# Fitting a helical minibinder to RsfS

The surface in question lies on RsfS, the ribosomal silencing factor from Bacillota. Strands supply a floor of aromatic, aliphatic and charged side chains, flanked by loops and by a helical patch containing tyrosines and a tryptophan. A minibinder of 74 residues covers it.

The target sequence is: MKETIDAQVKGILETLYDKKALNILAIPVGDKTVLADWFIVCSGRATPQVKALCDELEDKAAGFGLTLRRREGYAEARWIVLDYGDILVHIFHPEERQYYNMEHLWDTDNGTIRYSEQRDAELR

The starting binder is: MSEAEKVREELKEADDDDEKELLFLYYIALMKYEALGDEEAVRRVKEVMRKKLEEMRRERRRRERRRRRRRRRR

Folding the sequences together gives this model.
Amino acid sequence: MKETIDAQVKGILETLYDKKALNILAIPVGDKTVLADWFIVCSGRATPQVKALCDELEDKAAGFGLTLRRREGYAEARWIVLDYGDILVHIFHPEERQYYNMEHLWDTDNGTIRYSEQRDAELR
Amino acid sequence: MSEAEKVREELKEADDDDEKELLFLYYIALMKYEALGDEEAVRRVKEVMRKKLEEMRRERRRRERRRRRRRRRR
Repeated sequence: MKETIDAQVKGILETLYDKKALNILAIPVGDKTVLADWFIVCSGRATPQVKALCDELEDKAAGFGLTLRRREGYAEARWIVLDYGDILVHIFHPEERQYYNMEHLWDTDNGTIRYSEQRDAELR
Repeated sequence: MSEAEKVREELKEADDDDEKELLFLYYIALMKYEALGDEEAVRRVKEVMRKKLEEMRRERRRRERRRRRRRRRR
């Protein structure tokens, strides 16, 4: 058995899931770009939850050894980007997620972790 | 306004899926190079992006003109 998820990525995914983020994906992008190794994508139900997800992840990130380099979009809370260097986290309002459809660009059919589906299946 | 922010604003108004995909790609690149302070990389990404975007728009205009000519001939 081999682990396919970095411990930092796993910590982010768990934080988002426990805080009730929707449709959580971890997309391995390191073979496509030098900009990061992972894009993590999720949604909040509304702008207050998008902010709350961001706040919770920022509170937990140092415990995973992550240092925030840049945060974008927090005030509007329709698309927040957290740049942790090798990991970029995208927190969307659902309308913005549907509109940008960013996983279409980066999600090849290999290696993407559909974390919400994985965790929901474990509860059944 | 930063170059990444300008592209993010342009994304809000883009209606064409191919343009959205291009703008999104270059938004992330600009955001990261700006965070690194790499002004030369920012300039190069912006230049490449604008070239590609103009090429896409020019091709759409040419395609639309050809469709209008075919309809008129009928």

Every structure and outcome here is a computer prediction, not a laboratory measurement. Each trial mutates the working design, meaning the best so far, and is compared with it.

## Contacts with the target's strands and loops

What does changing the binder's glutamate 5 to aspartate do? Predicted affinity is about the same. Glu5, in helix 1, sits near the like charge of the target's Glu72, and the shorter Asp5 still does. The binder's Phe24 also loses contact with the target's Leu105, at no evident cost. The working design keeps Glu5.

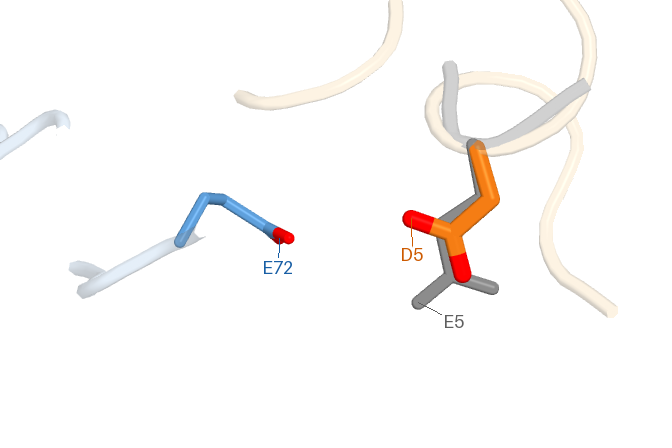
Glutamate 5 to aspartate beside the target's Glu72, with the old side chain gray, the new one orange and target residues blue. Only one of the repeated predictions is pictured each time, with dashes for its possible hydrogen bonds; the description keeps to bonds found in a majority of the models.

How does the binder respond to alanine 29 to proline? It ranks worse. Ala29, in helix 2, rests against the target's Leu35, while the variant cannot be placed reliably on the target. Proline lacks the backbone NH that a helix uses for hydrogen bonding, so it probably distorts this one. Alanine stays.

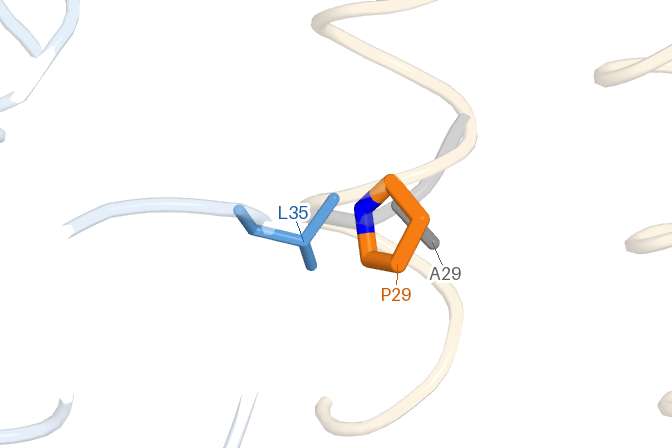
Alanine 29 to proline near the target's Leu35, with the variant overlaid on the earlier pose.

What about aspartate 15 to isoleucine, lysine 32 to isoleucine and glutamate 34 to aspartate together? Predicted affinity falls. The binder's Asp15, in a loop, only grazes the target's Tyr99. In helix 2, Lys32 forms a salt bridge with the target's Asp83, hydrogen bonds to the backbone of Leu35 and Gly85, and lies against Leu35 and Leu88. The binder's Glu34 pairs with the target's Arg70. The variant has no dependable pose, and this trial cannot apportion the blame. It is set aside.

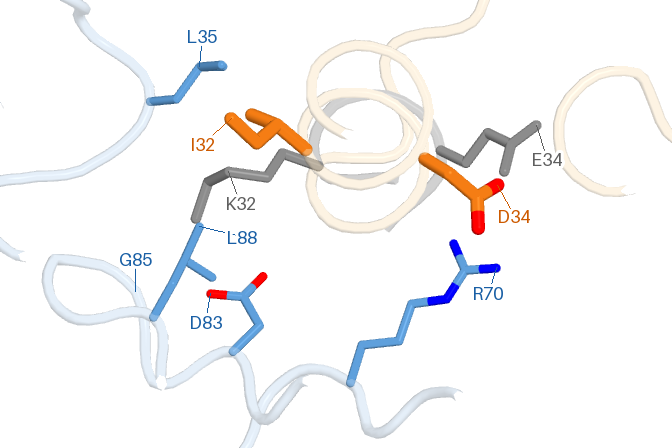
Lysine 32 to isoleucine and glutamate 34 to aspartate, overlaid on the earlier pose near the target's Leu35, Arg70, Asp83 and Gly85.

And lysine 32 to isoleucine alone? This too is a poorer predicted binder, with an uncertain placement. Isoleucine is hydrophobic, like the stem of lysine, but has no charged tip for the target's Asp83 or the nearby backbone oxygens. Losing those interactions may be enough to unsettle the interface, and Lys32 remains.

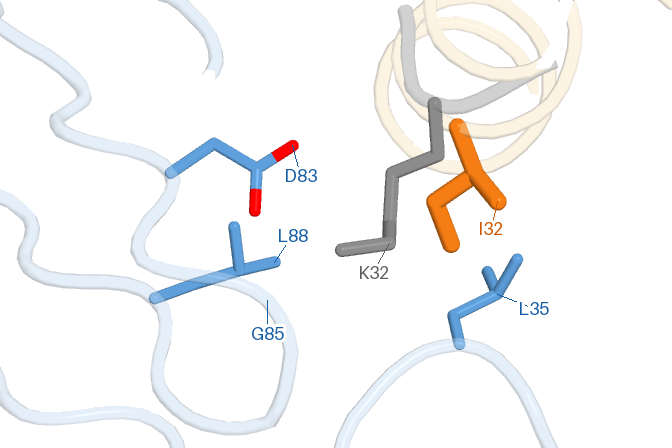
Lysine 32 to isoleucine, overlaid on the earlier pose among the target's Leu35, Asp83, Gly85 and Leu88.

## Around the target's aromatic residues

How does the binder fare with arginine 8 to tryptophan, leucine 11 to isoleucine and lysine 20 to tryptophan? It ranks worse. In helix 1, Arg8 lies along the target's Trp79 and hydrogen bonds to its backbone, while Leu11 touches Trp79 and Tyr100. Lys20, in helix 2, meets both the side chain and backbone of the target's Tyr99. No clear pose emerges for the variant. Bulky rings may fit badly where flexible chains lay, though no mutation can be singled out, and none is kept.

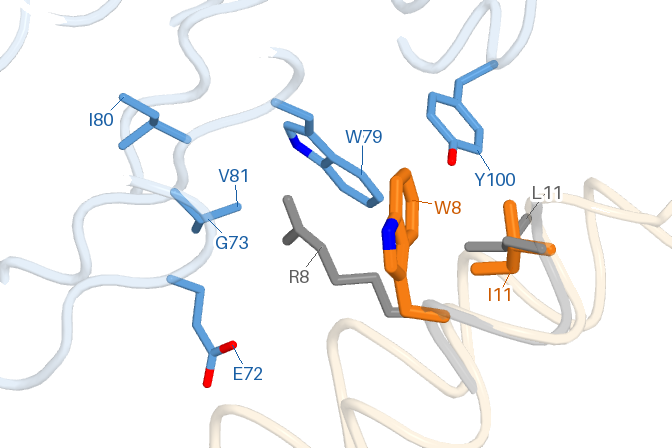
Arginine 8 to tryptophan and leucine 11 to isoleucine, overlaid on the earlier pose near the target's Trp79 and Tyr100.

What happens with leucine 11 to arginine? Predicted affinity is lower. Leucine offers a compact, nonpolar surface to the target's Trp79 and Tyr100, whereas the arginine variant finds no convincing position. A long, charged side chain is probably hard to accommodate against these rings, so Leu11 stays.

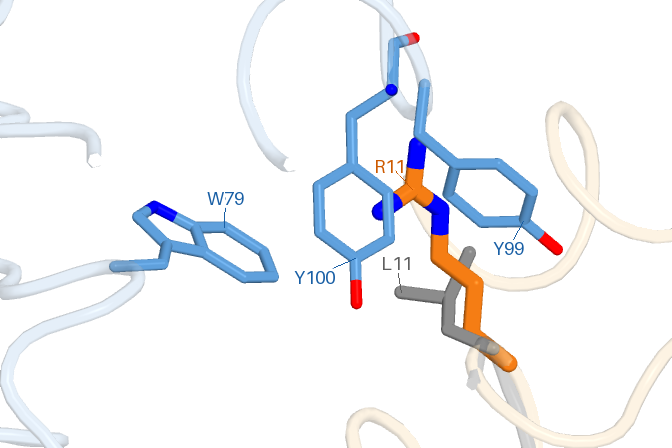
Leucine 11 to arginine, overlaid on the earlier pose beside the target's Trp79, Tyr99 and Tyr100.

Does glutamate 21 to tryptophan, in helix 2, change the picture? The design ranks about the same. Glu21 only brushes the target's Leu105, while Trp21 settles against Leu105 and Trp106. The binder's Phe24 also reaches Trp106, and its Lys12 gains a backbone hydrogen bond to the target's Tyr99. The contacts do not explain why these additions bring no gain. The working design is unchanged.

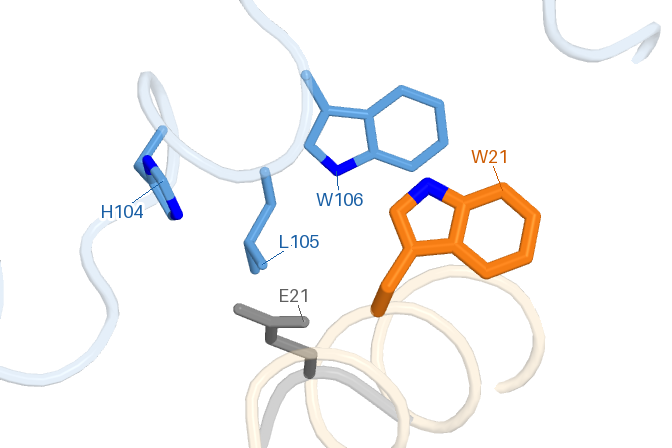
Glutamate 21 to tryptophan beside the target's His104, Leu105 and Trp106.

What comes of combining arginine 8 to isoleucine, lysine 12 to tryptophan and alanine 29 to glutamate? The result is a poorer predicted binder, without a trustworthy pose. The mutations remove the side chain that hydrogen bonds to the target's Trp79, take away the Lys12 partner of the target's Glu76, and put a charge where alanine met the target's Leu35. Any of these could matter, and all are dropped.

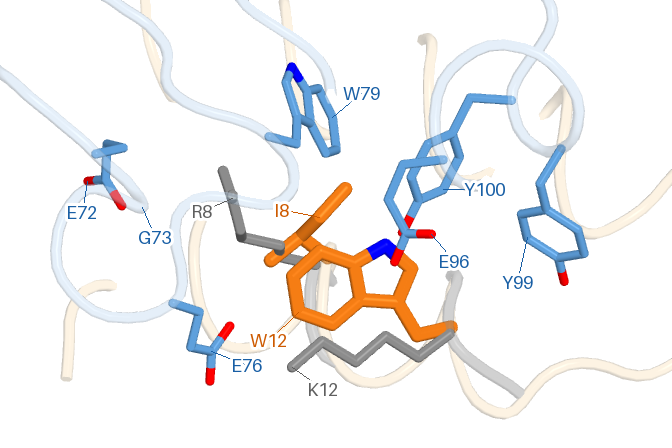
Arginine 8 to isoleucine and lysine 12 to tryptophan, overlaid on the earlier pose near the target's Glu76, Trp79 and Tyr99.

Where does lysine 20 to glutamate lead? Predicted affinity falls, and the binder's placement becomes doubtful. Lysine lays its carbon chain against the target's Tyr99 and donates a hydrogen bond to that residue's backbone. Glutamate is shorter and negative, probably a poor match for an aromatic ring and a backbone oxygen. It is not adopted.

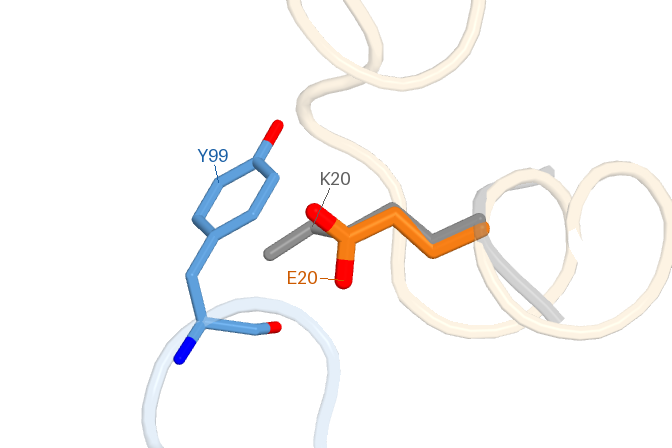
Lysine 20 to glutamate, overlaid on the earlier pose next to the target's Tyr99.

## Charged side chains along the binder's helices

What is the effect of glutamate 21 to proline, lysine 32 to aspartate and glutamate 34 to alanine? The design ranks worse. Glu21 has little contact to lose, but proline may disrupt helix 2. Asp32 would face the like charge of the target's Asp83, and Ala34 cannot form a salt bridge with the target's Arg70. With no reliable pose, these remain possible causes, and the variant is discarded.

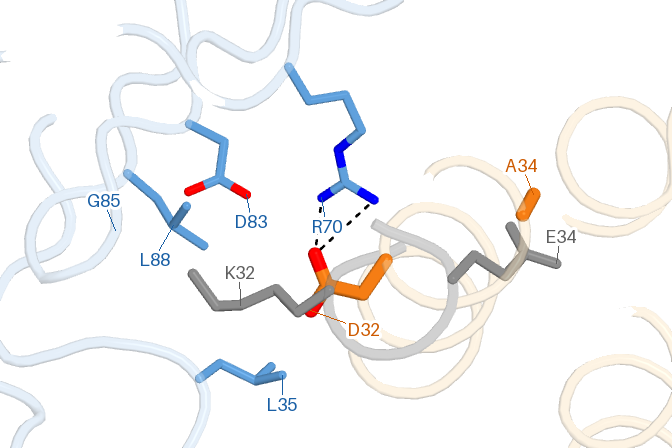
Lysine 32 to aspartate and glutamate 34 to alanine near the target's Leu35, Arg70, Asp83 and Gly85.

How about arginine 8 to glutamate, phenylalanine 24 to tyrosine and lysine 32 to arginine? Predicted affinity is lower, and the pose is again unresolved. Glu8 reverses the charge beside the target's Trp79. Tyr24 adds a hydroxyl where phenylalanine, in helix 2, nestles against the target's Trp79, Met102 and Leu105. Arg32 keeps the charge that pairs with the target's Asp83 but has a broader tip. Their effects cannot be separated, and none carries forward.

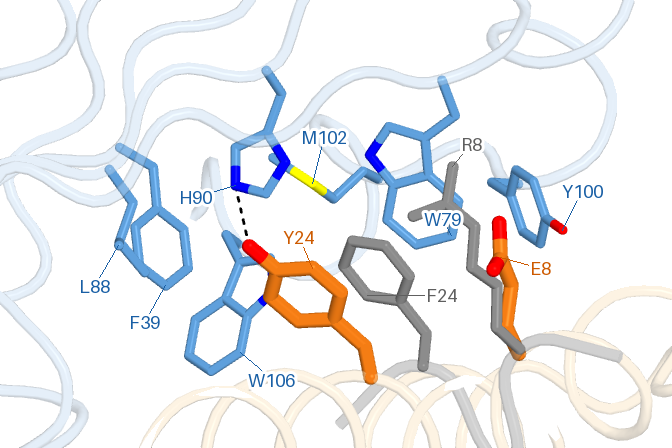
Phenylalanine 24 to tyrosine and arginine 8 to glutamate near the target's Trp79, Tyr100, Met102 and Trp106.

What does arginine 8 to serine do by itself? It gives a poorer predicted binder with no settled placement. Serine can hydrogen bond, but is probably too short to cover the target's Trp79 or reach its backbone as arginine does. Arg8 stays.

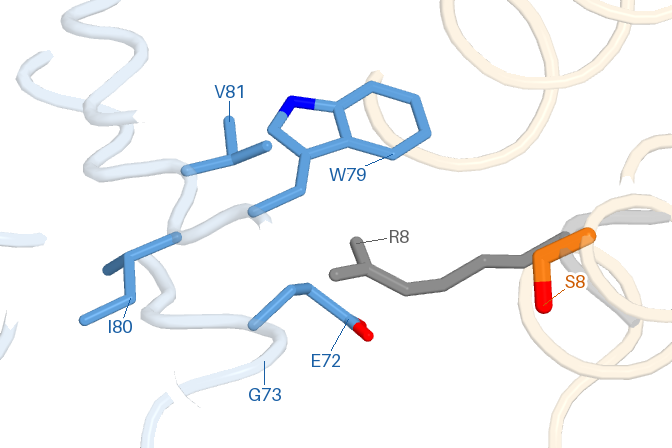
Arginine 8 to serine, overlaid on the earlier pose near the target's Glu72, Trp79 and Val81.

And arginine 8 to lysine? Predicted affinity holds roughly steady. Lysine preserves both the packing against the target's Trp79 and the hydrogen bond to its backbone, which suggests that a long, positive donor suits this position. Elsewhere, the binder's Phe24 trades the target's Leu105 for Phe39 and His90, its Ile28 leaves Phe39, and its Lys12 gains a backbone hydrogen bond to Tyr99. The working design retains arginine.

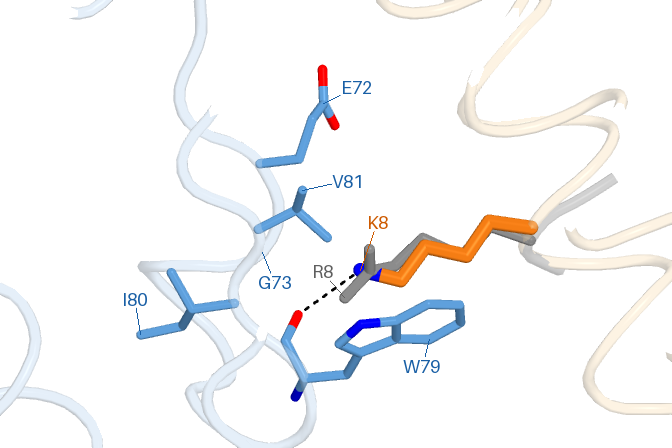
Arginine 8 to lysine beside the target's Glu72, Trp79 and Val81.

## Helix 2 against the target's helical patch

How does phenylalanine 24 to methionine turn out? Predicted affinity rises. Phe24 touches the target's Trp79, Met102 and Leu105, and Met24 keeps Trp79 and Met102 while exchanging Leu105 for Tyr100. A flexible hydrophobic chain may follow this surface more closely than a rigid ring. Met24 joins the working design.

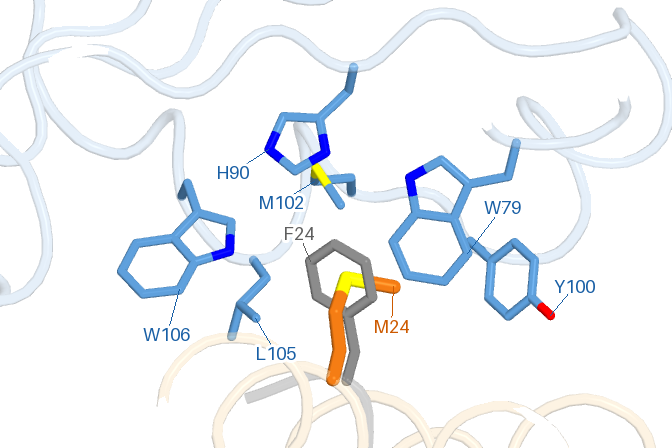
Phenylalanine 24 to methionine among the target's Trp79, Tyr100, Met102 and Leu105.

What follows from lysine 20 to methionine? This is a better predicted binder. The hydrogen bond to the backbone of the target's Tyr99 goes, but Met20 lies against Tyr99, Tyr100 and Leu105. The binder's Asp17 gains a hydrogen bond to the target's His104, while its Glu21 loses touch with Leu105. Given the earlier glutamate result, a long, flexible chain with nonpolar surface seems to matter more here than the hydrogen bond. Met20 is kept.

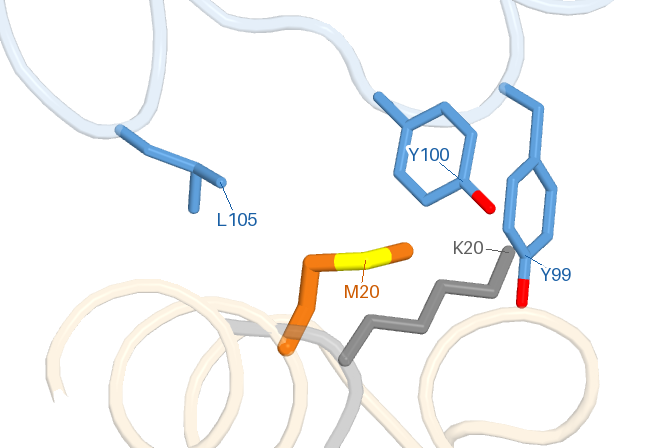
Lysine 20 to methionine against the target's Tyr99, Tyr100 and Leu105.

## The edges of the interface and beyond

What do glutamate 21 to glutamine, alanine 35 to glutamine and lysine 52 to glutamate do together? Predicted affinity is higher. Glu21, which by now forms a salt bridge with the target's Lys32, gives way to a glutamine that hydrogen bonds to the backbone of the target's Leu105 and touches Trp106. Further along helix 2, Ala35 rested on the target's Arg70, whereas Gln35 lies against Arg69 and hydrogen bonds to its backbone. The binder's Leu25 also picks up the target's Thr33. Position 52, in helix 3, has no lasting target contact either way. The new amide hydrogen bonds plausibly help, but no mutation is tested alone, and all three carry forward.

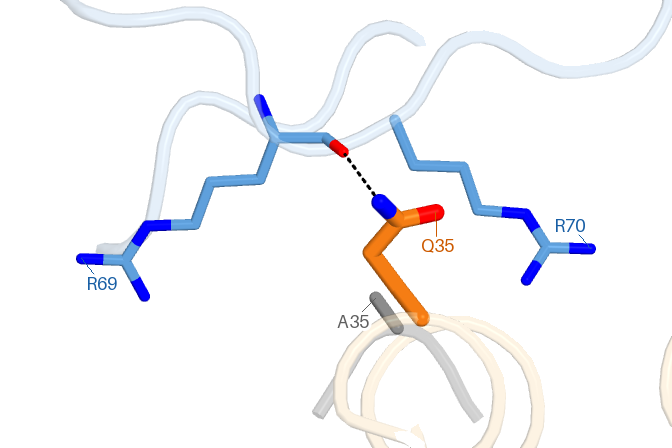
Alanine 35 to glutamine beside the target's Arg69 and Arg70.

Does serine 2 to threonine make a difference? The design ranks about the same. Neither side chain, in the binder's opening loop, stays in contact with the target. The binder's Tyr27 gains a contact with the target's Val81 without an evident benefit, and Ser2 remains.

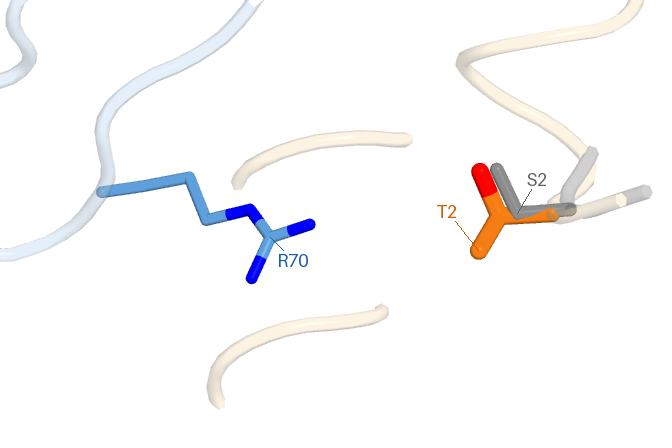
Serine 2 to threonine, shown with the target's Arg70.

## What the RsfS surface wants

The best design carries Met20, Gln21, Met24, Gln35 and Glu52. It ranks far better than the starting binder, and its interface is predicted with confidence.

Its sequence is: MSEAEKVREELKEADDDDEMQLLMLYYIALMKYEQLGDEEAVRRVKEVMRKELEEMRRERRRRERRRRRRRRRR

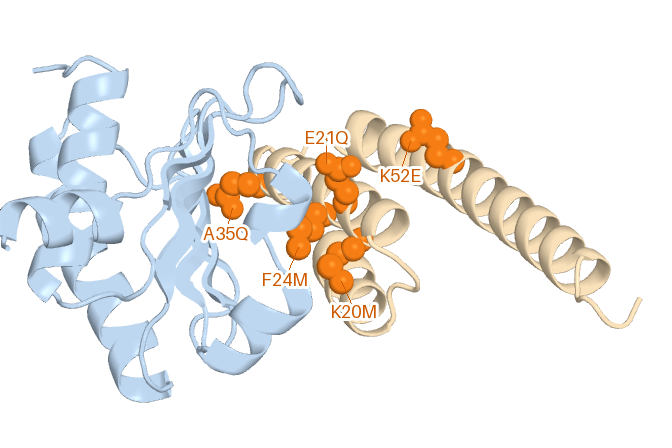
The final complex, with the target pale blue, the binder pale orange and the side chains that differ from the start as orange spheres.

The predictions favor flexible hydrophobic side chains against the target's helical patch. Methionine at binder positions 20 and 24 covers the region from Tyr99 to Trp106, with the binder's Leu11 against Trp79 and Tyr100. The binder's Leu25, Tyr27, Ile28 and Met31 extend the packing across the target's strands and loops, though they are never varied.

Around this core, the predictions favor long side chains that reach the target's backbone: arginine or lysine at binder position 8 for Trp79, and lysine at 32 for Leu35, Gly85 and the charge of Asp83. Glutamines at 21 and 35 fit the same pattern, with support only as part of a group.

The substitutions to avoid, on these predictions, are proline at 29 within helix 2, a short side chain at 8, arginine at 11, glutamate at 20 and isoleucine at 32. Extra contact alone, as with tryptophan at 21, does not ensure a higher predicted affinity.